Q: What chemical problem does this site on the YtkA-like domain-containing protein of Ferroacidibacillus organovorans pose?

A: A binder must cover greasy loop residues, including methionines, leucines and a tryptophan, while accommodating the acidic side chains and polar backbone beside them. The structures and outcomes here are all computed predictions, with no laboratory measurement behind them.

Q: These are the starting sequences.

Target: MMRDVKLQSILSIALVMSGLLGCGNFQDALPSAVPAQKEGIRVTLLRFPAKLYELRWVRVRISVRLPSEMRRTQIQSVRVRATMLGMSMPAVEAVMRPVAPERYEGDVLFTMRGRWTIHFLLAIRGALYEQSDSIEVHS

Starting minibinder: PISPEEYDRRLDETLNGDPELRAYLARMRTLLAQMWALHDQGKTESPEYKRVAAEYKSVARQYVARRAKVKAEFEKEMALLQ

Predicted structure:
Amino acid sequence: MMRDVKLQSILSIALVMSGLLGCGNFQDALPSAVPAQKEGIRVTLLRFPAKLYELRWVRVRISVRLPSEMRRTQIQSVRVRATMLGMSMPAVEAVMRPVAPERYEGDVLFTMRGRWTIHFLLAIRGALYEQSDSIEVHS
Amino acid sequence: PISPEEYDRRLDETLNGDPELRAYLARMRTLLAQMWALHDQGKTESPEYKRVAAEYKSVARQYVARRAKVKAEFEKEMALLQ
């Protein structure tokens, strides 16, 4: 019997980390990703703590609503990646697991106080879609 | 005059080329993977997790201090070129 999904996520993060850096900022380092909002895909961050603290694990929960054109389309994978603004800290990334229809969750560790961008990466029909949000992490 | 984009590109090249910064980042990645593994085992309250997290915090502080120093030297050099 295989280990749980989180062990697979850790190995995937290590494999991908060095290959995604490009000439631009973190958002531009993923040139194959399409902004999810441009395609009518809605990613909503659910029940997020009012304050986040460095080096404390956070359960991230999202809902994903597909447009009517994509009705009955299966989402192949959902990943969360967090990157710090203005500082080249190691990015953190995890595979988010489905927990209900249109609901996903994953655990993230924000490693330093400051502003972070959290990215949600959706693989749908072989294409990659991205939506991001800004969050503040406290000491 | 250098565009803001070219300035940032050169700054990134300088930071990425610093061997001390690369060593700190490599150590932080190793410690982060250890914290993730211990989290998956339900061991975030263990002495082992606490030691790894404390080391990560220490290395991260050293990284930030070194990065600020390298950036300051870069800014001085760029000002001299103007």

How do they meet?

A: The binder's second helix lies against the target's Pro90, Trp57 and the strands bearing Ala94 and Asp107. Its third helix covers the target's loop residues Glu54, Leu55, Met87, Met89, Thr111 and Met112. Each candidate is compared with the parent, the best design so far.

Q: Is Tyr56→His, in the binder's third helix, favourable or unfavourable for binding?

A: Strongly unfavourable, as predicted, with no reliable pose. Tyr56 rests against the target's Leu55 and Thr111 and hydrogen-bonds to the latter. Histidine is shorter, and this parent apparently cannot spare that reach.

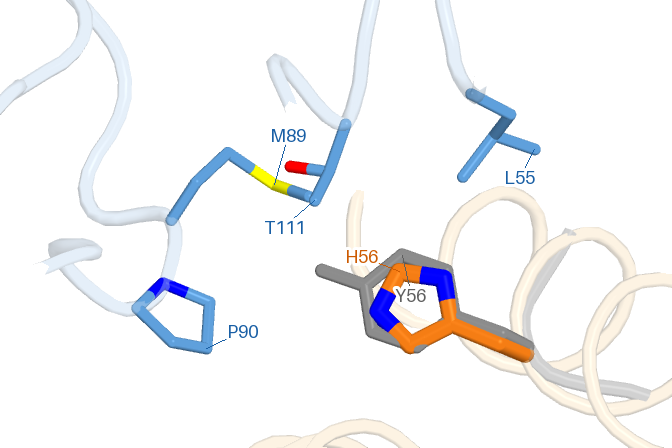
Binder Tyr56→His overlaid on the parent's pose near target Leu55, Met89, Pro90 and Thr111, with the old side chain gray, the new one orange and target residues blue. Throughout, dashed lines are the polar contacts of just the one model drawn; the text follows the consensus of the predictions, so the two can differ.

Q: Up, down or flat: binding after Lys57→Leu, next door?

A: Sharply down in the prediction. Lys57 touches the target's Leu55 and forms a salt bridge with its Glu54. Leucine cannot pair with a charge, which may be why no convincing pose emerges.

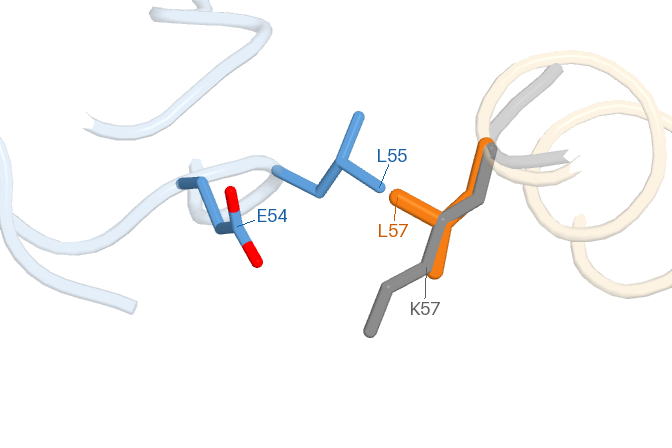
Binder Lys57→Leu beside target Glu54 and Leu55.

Q: Does Ala53→Phe, a turn earlier, leave binding intact?

A: No, it severely impairs predicted binding. Ala53 only grazes the target's Leu55. A rigid ring may be too bulky there, though the pose is too uncertain to show it.

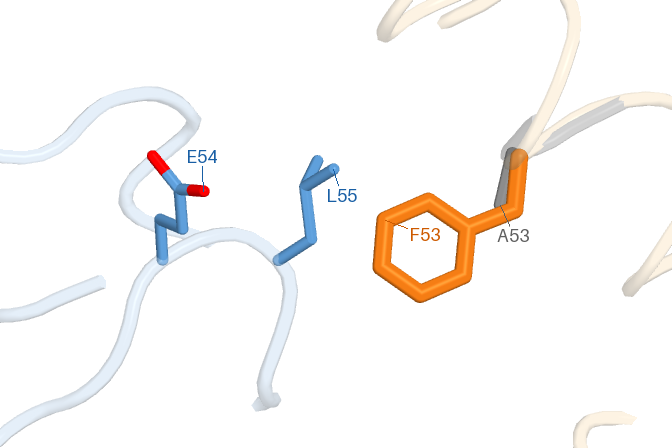
Binder Ala53→Phe overlaid on the parent's pose near target Glu54 and Leu55.

Q: Is His39→Trp, in the second helix, favourable or unfavourable?

A: It is predicted to be very unfavourable, leaving no dependable pose. His39 sits against the target's Trp57 and Asp107. A compact polar ring plausibly suits that mixed aromatic and acidic surface better than a large indole.

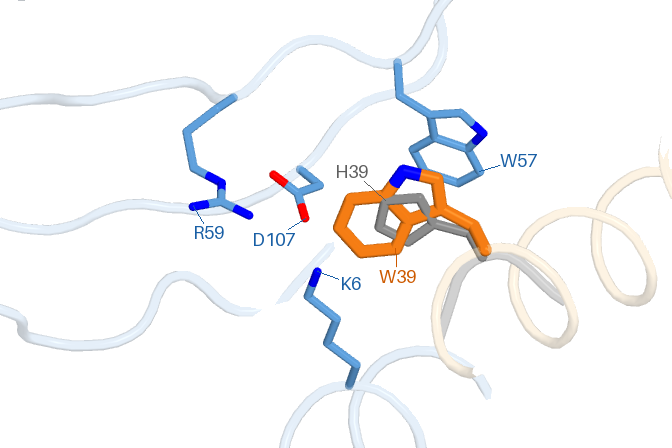
Binder His39→Trp overlaid on the parent's pose near target Lys6, Trp57, Arg59 and Asp107.

Q: Which way does binding move after Ala60→Arg, in the third helix?

A: Far up, by prediction, and this candidate becomes the parent. Ala60 hardly reaches the target's Met89. Arginine lies along Met89 and Met112, forms a salt bridge with Glu54 and hydrogen-bonds to the Thr111 backbone. Its hydrocarbon stem and charged tip seem to serve both sides of the site's chemistry.

Elsewhere, binder Lys57 gives up its bridge to Glu54 and binder Leu32 gains target Thr111, while binder Met35 and Val64 lose target Leu109 and Met87, respectively.

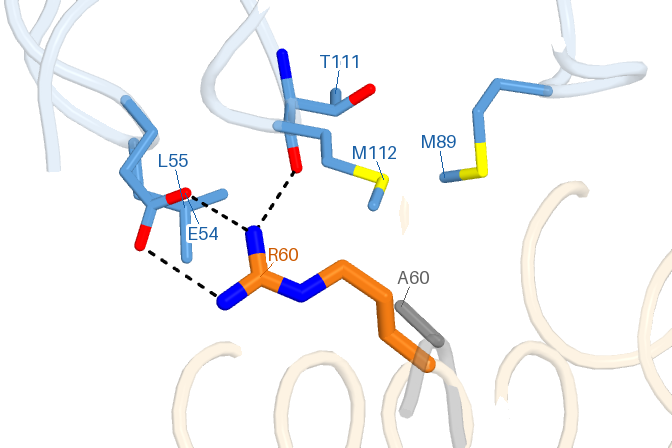
Binder Ala60→Arg among target Glu54, Leu55, Met89, Thr111 and Met112.

Q: Do Arg60→Asp and Tyr63→Trp, both in that helix, leave binding intact?

A: No, modelled binding falls steeply. Aspartate loses the salt bridge and backbone bond and only brushes the target's Met89 and Met112. Trp63 covers target Met87 and Met89 as tyrosine does. Binder Tyr56 also loses its hydrogen bond, and Val64 its contact with target Met112. A short acid near the target's Glu54 is the likelier culprit, but the mutations are not separated.

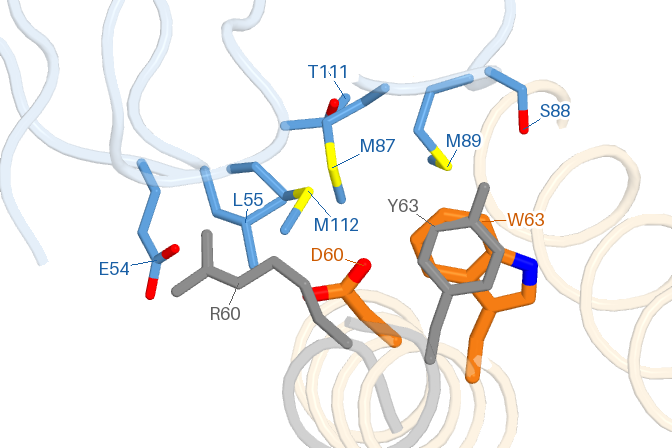
Binder Arg60→Asp and Tyr63→Trp with target Glu54, Leu55, Met87, Ser88, Met89, Thr111 and Met112.

Q: Is Pro19→Lys, early in the second helix, favourable or unfavourable?

A: Neither; the prediction looks neutral, and the parent stays. Neither residue makes lasting contact with the target. Binder Tyr63 slips off target Met87 at no evident cost.

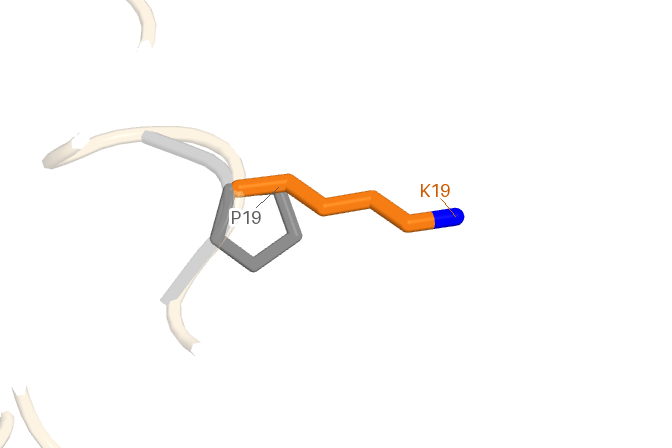
Binder Pro19→Lys, with the parent overlaid on the new pose and no target residue near enough to draw.

Q: Up, down or flat with Pro19→Lys plus Trp36→Arg, further along that helix?

A: Up, in the prediction, and both mutations pass into the new parent. Trp36 lies against the target's Trp57, Ala94, Asp107 and Val108. Arginine keeps the Trp57 contact and hydrogen-bonds to the backbone of Glu93 and Asp107, while binder Met35 regains target Leu109.

Lys19 still makes no steady contact and is neutral alone, so Arg36 probably supplies the gain. A long, flexible polar side chain may suit these strands.

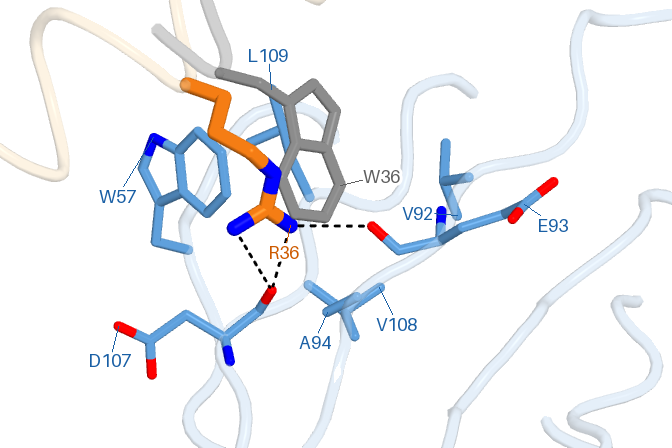
Binder Trp36→Arg among target Trp57, Val92, Glu93, Ala94, Asp107, Val108 and Leu109.

Q: Does binding stay intact with Arg29→Val and Arg36→Tyr, both in the second helix?

A: No, it is predicted to weaken. Valine touches the target's Pro90, as Arg29 does. Tyr36 keeps target Trp57 but trades the backbone bonds to Glu93 and Asp107 for bonding to the Leu109 backbone. That may be a poor trade, though valine's weak preference for helices could also contribute.

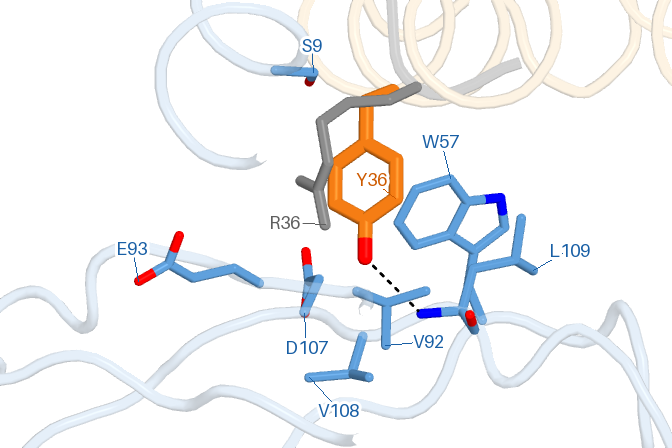
Binder Arg36→Tyr near target Trp57, Glu93, Asp107 and Leu109.

Q: Is Ala53→Leu, in the third helix, favourable or unfavourable?

A: Neither; predicted binding is about the same, so the mutation is not kept. Leucine settles against the target's Leu55, which alanine does not steadily reach, but the added contact brings no clear benefit. It may fit more easily than phenylalanine, although the parents differ too.

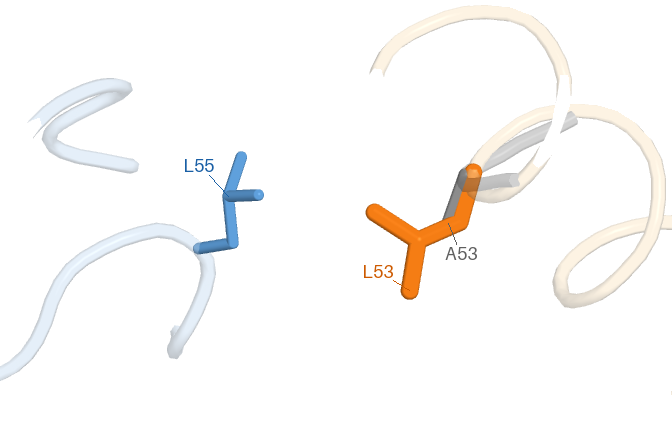
Binder Ala53→Leu beside target Leu55.

Q: Where does binding go after Met28→Leu and Arg36→Gln, in the second helix?

A: The prediction is flat, and the parent stays. Leu28 keeps methionine's contacts with the target's Met89 and Pro90. Gln36 keeps target Trp57 but loses the backbone bonds.

Binder Leu25 gains target Ser88, binder Tyr56 gains target Met89, and binder Leu32 shifts from target Thr111 to Val92, while binder Tyr63 loses its bond to the target's Ser88 backbone. The new packing may compensate, so arginine's backbone bonds appear dispensable in this combination.

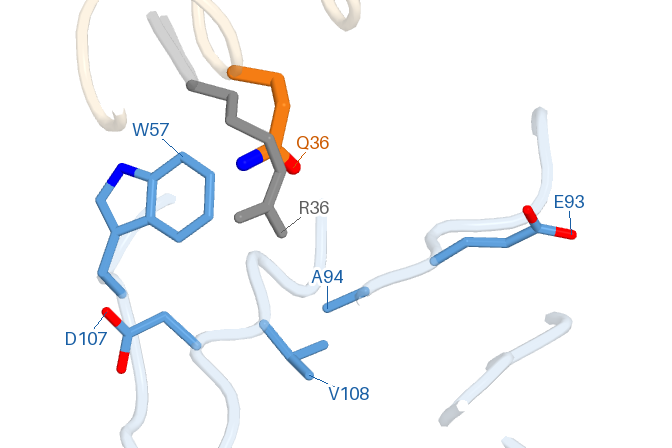
Binder Arg36→Gln near target Trp57, Glu93, Ala94, Asp107 and Val108.

Q: Do Arg29→Phe and Lys57→Leu, one on each contacting helix, leave binding intact?

A: No, they impair computed binding. Phe29 still touches the target's Pro90 and Leu57 its Leu55, but binder Met28 loses target Pro90 and binder Met35 loses target Leu109. The ring may unsettle the second helix's fit, though neither mutation can be blamed alone.

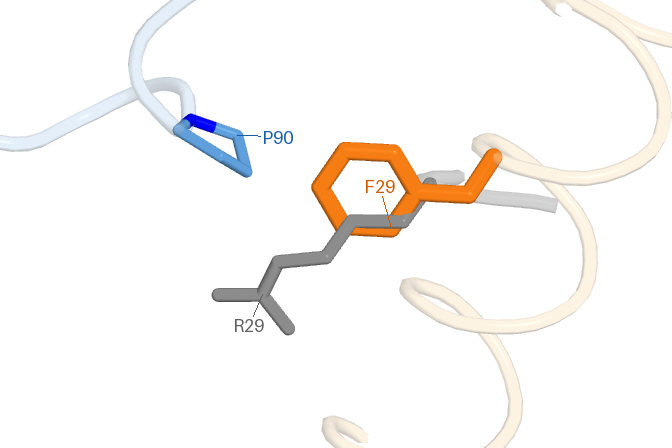
Binder Arg29→Phe beside target Pro90.

Q: On the present parent, is Tyr56→His favourable or unfavourable?

A: Neither; it now looks neutral in the prediction and is not kept. Histidine still touches the target's Thr111 but loses the hydrogen bond and the Leu55 contact. The same mutation undoes the starting design's pose, so binder Arg60 and Arg36 presumably provide enough support to absorb the loss.

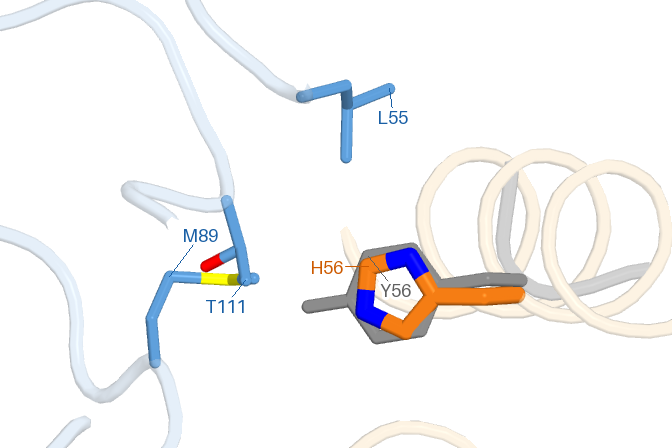
Binder Tyr56→His near target Leu55, Met89 and Thr111.

Q: Up, down or flat after Lys57→Ile, the neighbouring position?

A: Flat, as modelled, so lysine stays. Both side chains rest against the target's Leu55. With binder Arg60 now pairing with target Glu54, the charge at binder position 57 seems to be no longer needed.

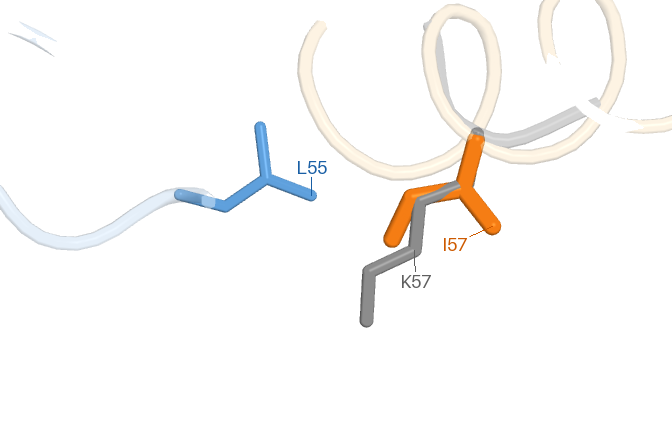
Binder Lys57→Ile beside target Leu55.

Q: Do Arg36→Asn and Tyr56→Gln, on the second and third helices, leave binding intact?

A: No, predicted binding declines. Asn36 loses the backbone bonds and only skims the target's Trp57 and Glu93. Gln56 loses its hydrogen bond and target Leu55, scarcely reaching Thr111. Binder Leu32 moves from target Thr111 to Val92, binder Tyr49 gains packing against target Trp57, and binder Tyr63 loses its backbone bond to target Ser88. Shrinking both side chains at once probably removes too much support.

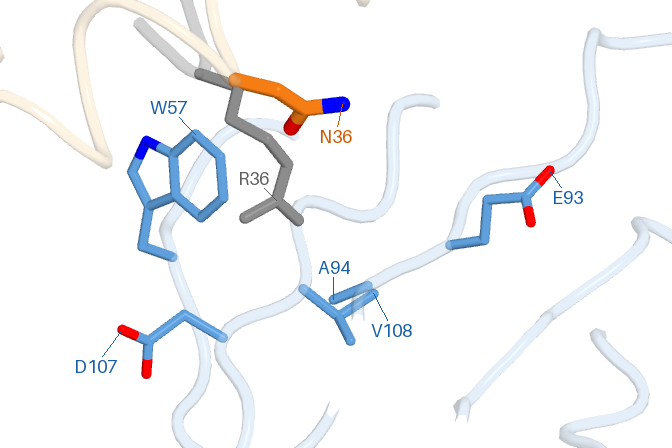
Binder Arg36→Asn near target Trp57, Glu93, Ala94, Asp107 and Val108.

Q: Is Arg36→Glu with Arg67→Asn, late in the third helix, favourable or unfavourable?

A: Unfavourable, according to the prediction. Glu36 keeps the target's Trp57 but loses the backbone bonds, and binder His39 loses target Asp107. Asn67 barely reaches the target's Met87, which arginine lies against. Repulsion from the acidic strands and thinner cover of Met87 could both contribute.

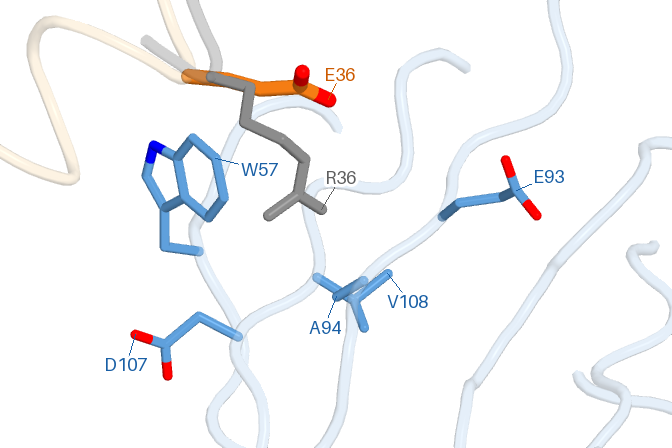
Binder Arg36→Glu near target Trp57, Glu93, Ala94, Asp107 and Val108.

Q: Which design comes out best overall?

A: The one carrying Pro19→Lys, Trp36→Arg and Ala60→Arg. It is predicted to bind far better than the start, with a confidently modelled interface.

Final minibinder: PISPEEYDRRLDETLNGDKELRAYLARMRTLLAQMRALHDQGKTESPEYKRVAAEYKSVRRQYVARRAKVKAEFEKEMALLQ

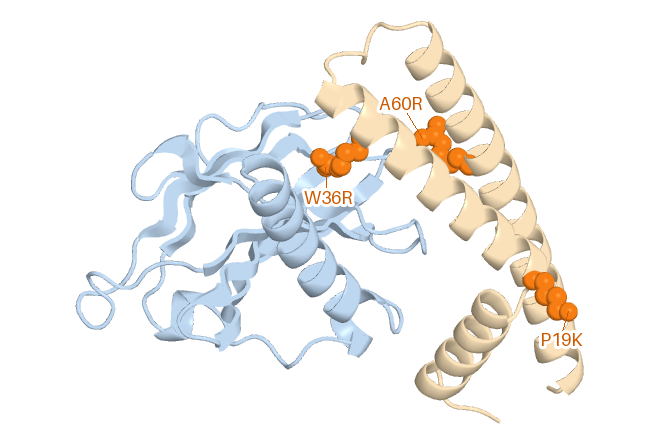
The final complex, with the target pale blue, the binder pale orange and side chains that differ from the start as orange spheres.

Q: What does this target want from a binder?

A: The predictions most clearly favour arginine at binder position 60, long enough to cover the target's Met89 and Met112 and charged to pair with its Glu54. They also favour arginine at 36, against target Trp57 and the strand backbone, although glutamine is tolerated alongside Leu28.

Around these, binder Leu25, Met28, Arg29 and Leu32 surround target Pro90, and binder Met35 covers target Leu109. Binder His39 and Tyr49 hydrogen-bond to target Asp107 and Trp57, respectively, while binder Tyr63, Val64 and Arg67 cover the target's methionines. Binder Tyr56 and Lys57 matter greatly at the start, but accept histidine and isoleucine, respectively, once both new arginines are present.

The predictions disfavour large rings at binder positions 39 and 53, at least in the starting design. On evidence from paired mutations only, they also discourage acids at 36 or 60, tyrosine or asparagine at 36, and valine or phenylalanine at 29. Overall, they favour long side chains that lie across the target's greasy surface and end in a polar group able to meet its acids or backbone.